Substitutions in a nanobody against an IclR-ED domain-containing protein

The target is an IclR-ED domain-containing protein from Gammaproteobacteria.

Target sequence: MRLSNIEELIEYDGQISVGYMNPVGCVAVANDEHNTLAMLKRRPDESFMDLLKRLDQAIERAVEHEEYIDEINT

Starting nanobody sequence: QLQLVESGGGLVQAGGSMRLSCAASGFKLIPYMGWHRQAPGKQRELVAKIILGVTDYDDSVKGRFTISRDNTKNTVYLQMNSLKVEDTAVYYCAASNTLAPGGETYWGQGTQVTVSS

Computed backbone of the complex, before any changes:
Amino acid sequence: MRLSNIEELIEYDGQISVGYMNPVGCVAVANDEHNTLAMLKRRPDESFMDLLKRLDQAIERAVEHEEYIDEINT
Amino acid sequence: QLQLVESGGGLVQAGGSMRLSCAASGFKLIPYMGWHRQAPGKQRELVAKIILGVTDYDDSVKGRFTISRDNTKNTVYLQMNSLKVEDTAVYYCAASNTLAPGGETYWGQGTQVTVSS
């Protein structure tokens, strides 16, 4: 499995953060030096690897299409 | 152009309530929004914040103030109940578009809250 958008983000000084934020639940966040690109919330029964795949796709949408996904503040 | 505009301040009697609003414009995603205040002769201090949906409050306002947020409008609110004279301050809205180290915090112009006895 390849997470190419995450790999590229990290190569250019970006970050991903995955972890529990009580009481919100498990979140996955991606940012570059200047902006948050995605804020995802782990779905029920979603594996860690599937969460990372969704984050990779969300980064692509932000970078390629200026579409920013926020699942935390909906 | 990134901008934060506060509203809702004014004069209120001790024991009263007031709701502040802060509208953010020009931002993409906003992982952090918060309220700070500065009383005369004192340093600006955190009152309440929301980071990735998680709220936190200064001990002096817990149980009296509630921060909330409507991300579809990029607006944060501070509901202030049981106001005390010591809550008198200029209240500033704060936001960050990244949680990265060295990320910039943007500030509003501030709104005066005066609590009279």

All structures and outcomes here come from computed predictions, not from measurements.

The first variant carries G53->F in CDR2 (numbering runs sequentially along each chain). The glycine grazes target V24, I72 and N73. This binder is predicted to engage the target far less tightly than the starting design, which remains the incumbent. No reliable bound arrangement emerges, perhaps because a phenyl ring cannot fit where the loop approaches the target.

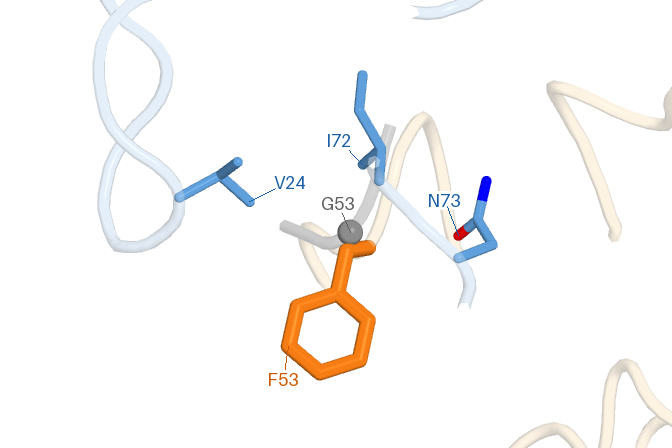
G53->F, with the old residue in gray, the new one in orange and target V24, I72 and N73 in blue. Here and below, any dashes link polar atoms that lie close in one sampled model; a bond that most other predictions lack is treated as absent in the text.

Next comes I51->E, at a CDR2 position that brushes target M21. The predicted outcome is an improvement in binding, and this variant becomes the incumbent. Glutamate touches M21 just as lightly, while binder framework residue N71 gains a hydrogen bond to the backbone of target N73. The local contacts do not explain the benefit, which may be indirect.

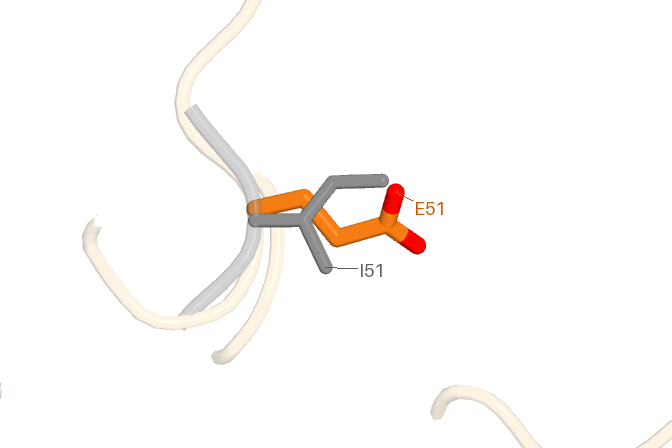
I51->E, with no target residue near enough to be drawn.

G53->L puts a branched aliphatic side chain on the glycine beside target V24, I72 and N73. Binding is expected to weaken greatly, so glycine stays. Leucine does pack against I72 and N73, but binder T98 loses its contact with target N35. Together with the phenylalanine result, this suggests that bulk here disturbs how the whole nanobody sits.

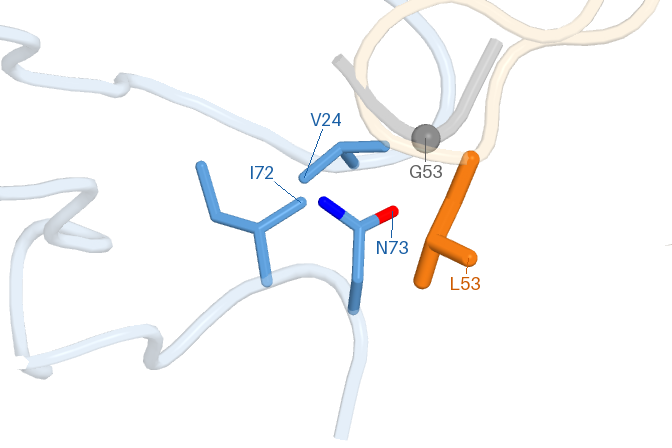
G53->L beside target V24, I72 and N73.

L29->H and I30->Y arrive together in CDR1. L29 nestles among target T36, L37, A38, M39, Y68, I69 and D70, while I30 only skims M39 and N73. The modelled complex shows severely impaired binding, and the pair is dropped. The nanobody cannot be placed with confidence. A polar imidazole may suit leucine's largely hydrophobic site poorly, although the tyrosine could also be responsible.

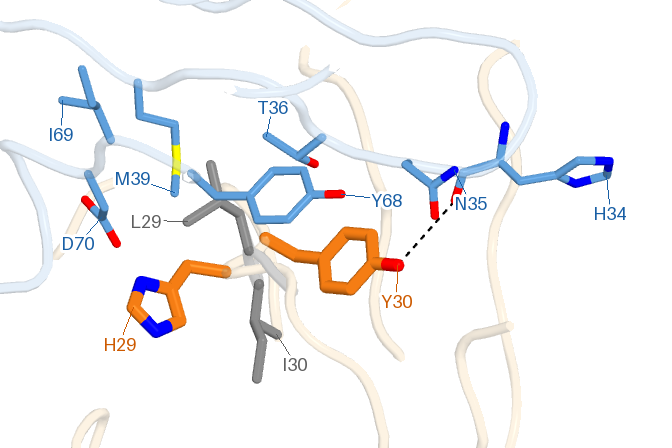
L29->H and I30->Y, with target residues including T36, M39, Y68 and D70.

In CDR3, N97->Q is paired with T105->I. N97 hydrogen-bonds to target N35 and, through its backbone, to T36, whereas T105 has no lasting target contact. The predicted change in binding is an increase, and both substitutions are carried forward. Glutamine preserves those bonds, and I105 stays off the target. Binder T98 gains a hydrogen bond to the backbone of target D32 and packing against E33, and binder N71 now rests on target T74. The loop may settle more favorably, but neither substitution can be credited alone.

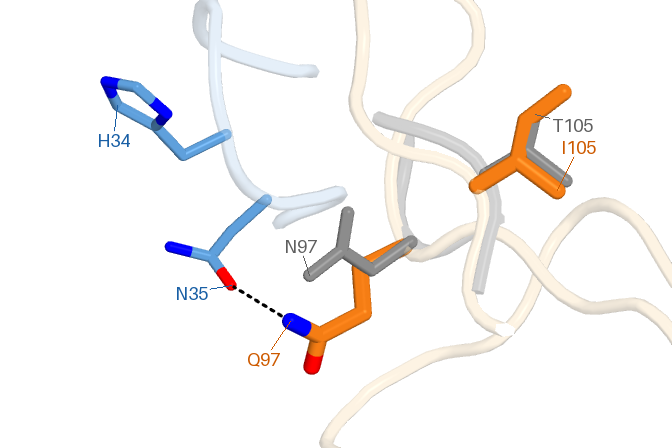
N97->Q and T105->I, with target H34 and N35.

The next variant combines L29->R with L52->I. L29 occupies the site between target T36–M39 and Y68–D70, and L52, in CDR2, lies against target M21, V29 and M39. This binder is predicted to hold the target far less tightly than the incumbent and is set aside. There is no dependable pose to inspect. Burying arginine's charge is a plausible cost, though the altered branching at position 52 may add to it.

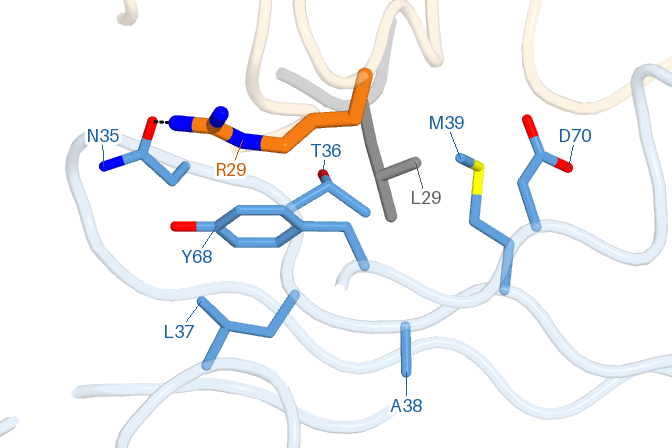
L29->R amid target N35 to M39, Y68 and D70.

P31->F replaces a CDR1 proline that sits against target T36. The computed outcome is a steep decline in binding, so proline is retained. Despite its size, phenylalanine only grazes target T36 and M39. Binder T98 gains a hydrogen bond to the backbone of target E33, while binder N71 leaves target T74. Proline's compact ring and restricted backbone probably help shape CDR1 for this surface.

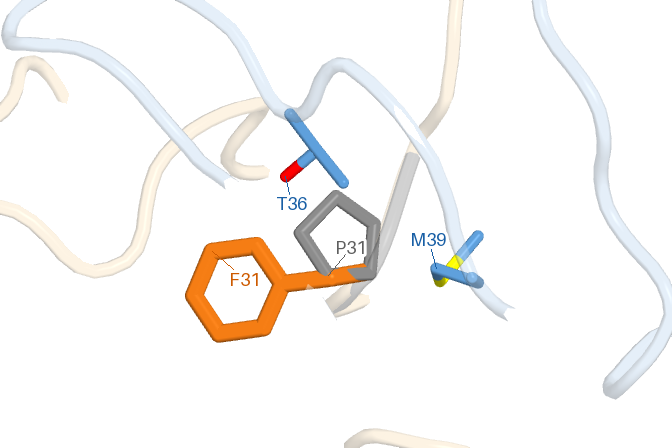
P31->F beside target T36 and M39.

I50->N alters a CDR2 residue with no persistent contact to the target. Binding is expected to stay about the same, and the incumbent stands. The asparagine just reaches target N73, apparently too lightly to matter.

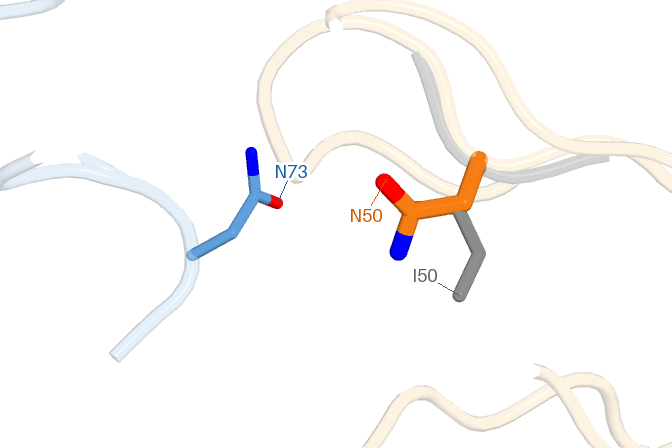
I50->N near target N73.

I30->D in CDR1 comes with G103->A in CDR3. Both old residues are peripheral, with I30 brushing target M39 and N73, and G103 brushing target E33. The complex shows much poorer predicted binding, and neither substitution is kept. Aspartate retains the faint contacts of I30, but binder A103 loses touch with target E33, and binder T98 no longer packs against it. A charge at position 30 might unsettle CDR1, or alanine might restrict a turn in CDR3; this variant cannot separate the two.

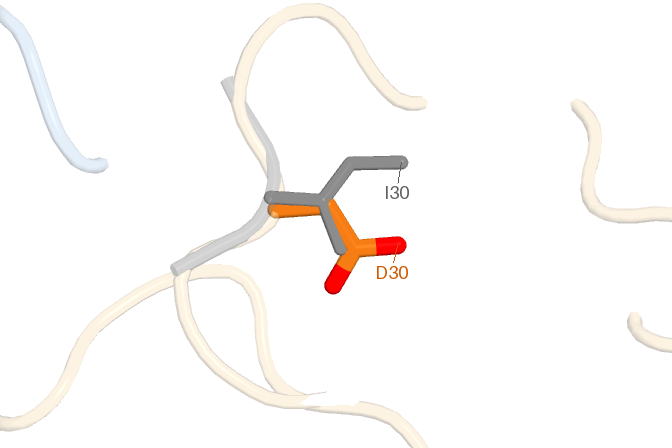
I30->D, with no target residue within drawing range.

I50->N returns alongside D56->E, also in CDR2. Neither original residue makes steady contact with the target. The predicted change in binding is essentially none, so the incumbent is unchanged. N50 again skims target N73, and E56 stays clear of the interface, which probably explains why lengthening that acid matters little.

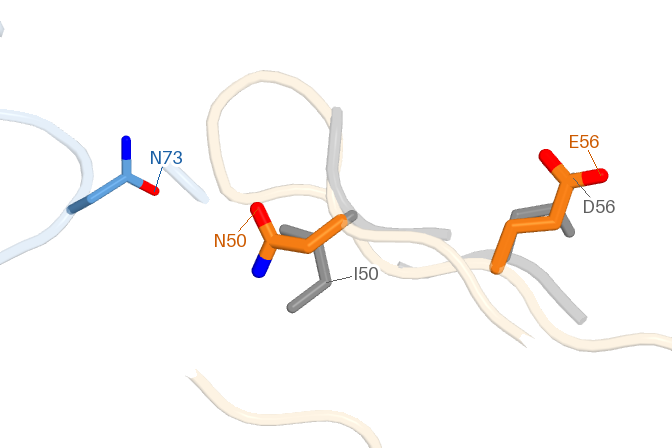
I50->N and D56->E, with target N73.

L29->Y and V54->A change the leucine lodged beside target M39 and Y68 and a CDR2 valine resting on target M21. The resulting binder is predicted to engage far less tightly than the incumbent and is discarded. No trustworthy placement is found. Tyrosine may be too large for the leucine's site, and alanine may be too short to cover M21.

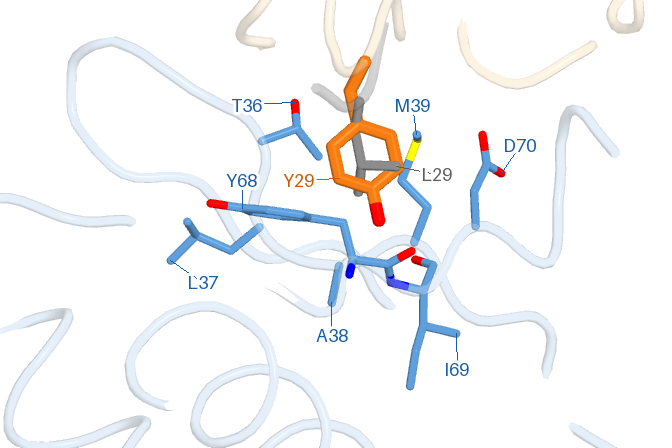
L29->Y among target T36 to M39 and Y68 to D70.

L52->I is now paired with P101->L in CDR3. L52 covers target M21, V29 and M39, while P101 lightly meets target Q15. The modelled outcome is a decline in binding, and the incumbent holds. Isoleucine keeps target V29 and picks up I72 but gives up both methionines. L101 makes no stable contact, and binder N71 slips off target T74. A beta-branched side chain may fit the methionine patch less well, though losing the proline could also contribute.

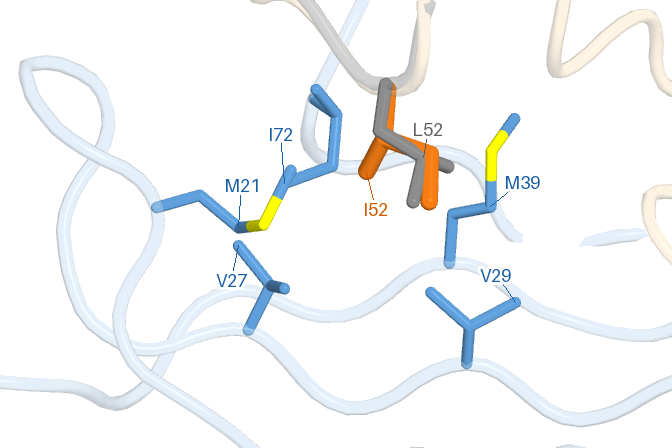
L52->I with target M21, V27, V29, M39 and I72.

K28->I replaces a CDR1 lysine that both hydrogen-bonds to target Y68 and lies against it. Binding is expected to persist roughly unchanged, and the incumbent keeps its lysine. Isoleucine preserves the packing without the hydrogen bond, and binder N71 loses target T74. Nonpolar contact with the tyrosine therefore seems sufficient here.

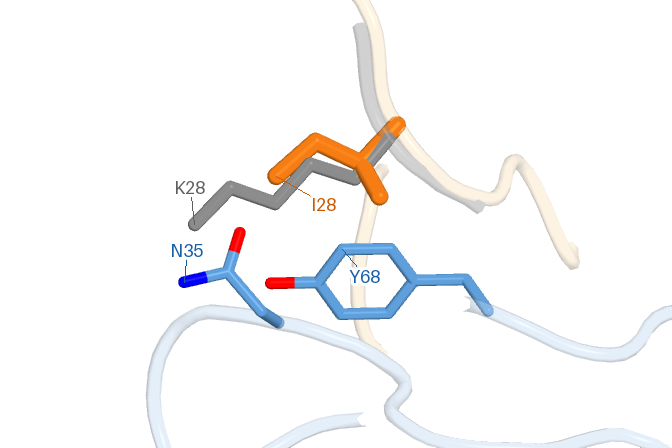
K28->I beside target N35 and Y68.

L29->I and P31->L modify CDR1, where the leucine spans target T36–M39 and Y68–D70 and the proline leans on T36. The complex shows greatly impaired binding in the prediction, and both are dropped. I29 no longer packs against target L37 or I69, and L31 merely grazes T36 and M39. Target V29 trades binder L52 for L99, and binder N71 loses target T74. Even a leucine isomer may fit poorly, but the earlier P31->F result suggests that removing proline could be enough.

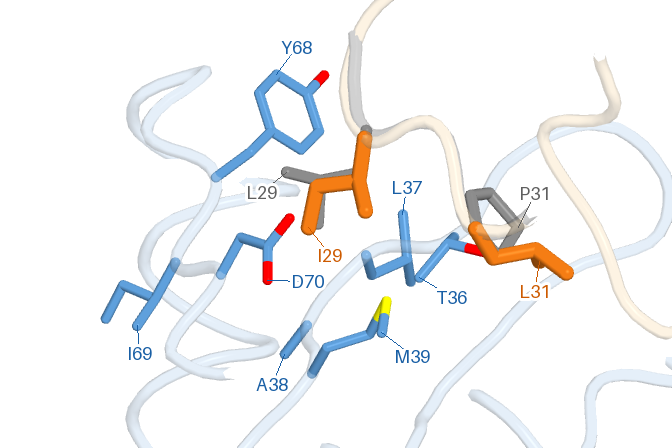
L29->I and P31->L, with target T36 to M39 and Y68 to D70.

I50->N is next combined with A100->Y in CDR3. I50 lies off the interface, while A100 sits against target E33. The computed change in binding is an increase, and both substitutions enter the incumbent. Tyrosine spreads across target Q15, D32 and E33 and hydrogen-bonds to the backbone of D13. N50 brushes target N73, and binder N71 loses target T74. Because I50->N alone is neutral in the same background, the tyrosine probably supplies the gain, offering this polar patch a broad ring and a hydroxyl.

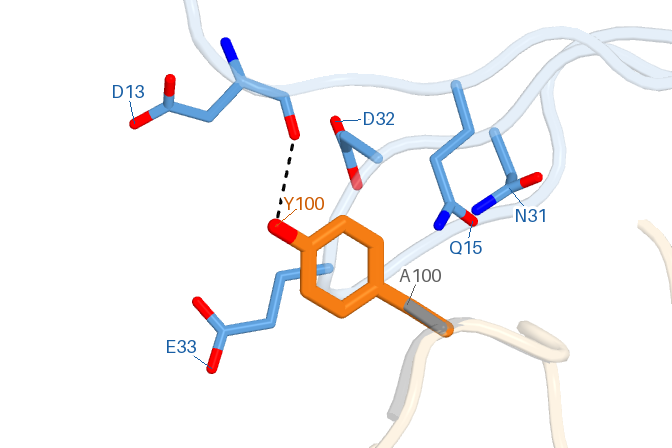
A100->Y with target D13, Q15, N31, D32 and E33.

K28->L and Y100->R replace the lysine on target Y68 and the tyrosine contacting target D13, Q15, D32 and E33. This binder is predicted to engage far less tightly than the incumbent and is not adopted. L28 packs against target N35 and Y68 without a hydrogen bond. R100 bonds to the backbones of target D13 and D32 and still lies on Q15 and E33. Binder T98, however, loses its hydrogen bonds to target N31 and D32 and its packing on E33. Since position 28 tolerates isoleucine, arginine disturbing T98 is the likelier cause, although it is not tested alone.

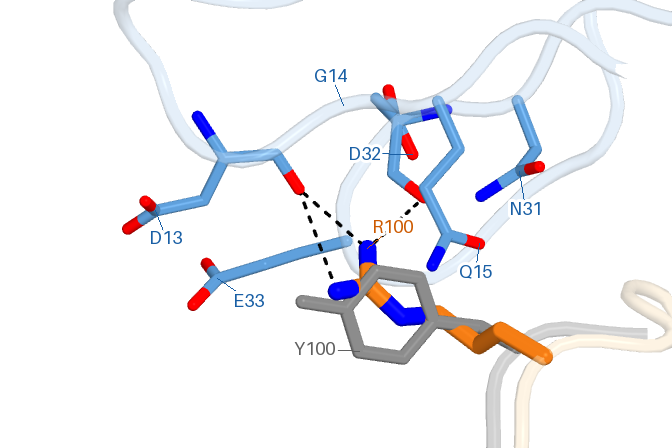
Y100->R with target D13, G14, Q15, N31, D32 and E33.

The best design overall carries I50->N, I51->E, N97->Q, A100->Y and T105->I. It is predicted to bind far better than the starting nanobody, with a confidently modelled interface.

Final sequence: QLQLVESGGGLVQAGGSMRLSCAASGFKLIPYMGWHRQAPGKQRELVAKNELGVTDYDDSVKGRFTISRDNTKNTVYLQMNSLKVEDTAVYYCAASQTLYPGGEIYWGQGTQVTVSS

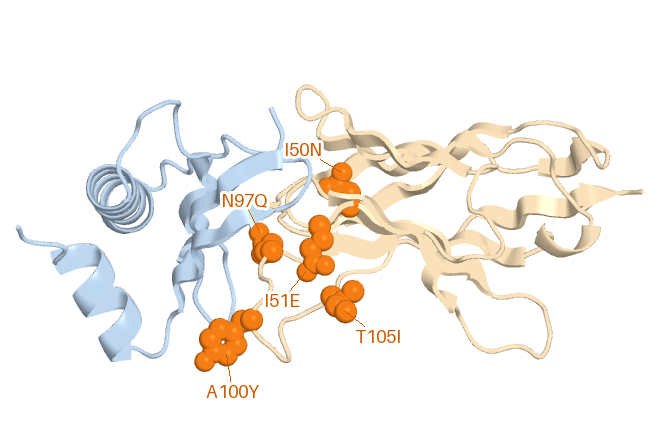
The final complex, with the target in pale blue, the binder in pale orange and side chains that differ from the start as orange spheres.

Against this target, the predictions favor hydrophobic packing from CDR1 and CDR2 next to a hydrogen-bonded CDR3. Binder L29 fills the site around target M39 and Y68, binder P31 rests on target T36, and binder L52 and V54 together cover target M21, V29 and M39. Binder position 28 accepts lysine or isoleucine against target Y68, and framework R69 and N71 meet target N73. Glutamate is favored at binder position 51, for unclear reasons.

In CDR3, the favored arrangement has Q97, introduced together with I105, bonding to target N35 and T36, and the small, polar T98 bonding to target N31 and D32. Tyrosine at binder position 100 extends the interface to target D13 and Q15.

The predictions argue against bulk at binder G53 and against replacing P31. Every variant that alters binder L29 or L52 also fares worse, as do those bearing D30, A103 or R100, though each of these comes with a second substitution. Even beside the target's acidic residues, added positive charge is no guarantee of better predicted binding.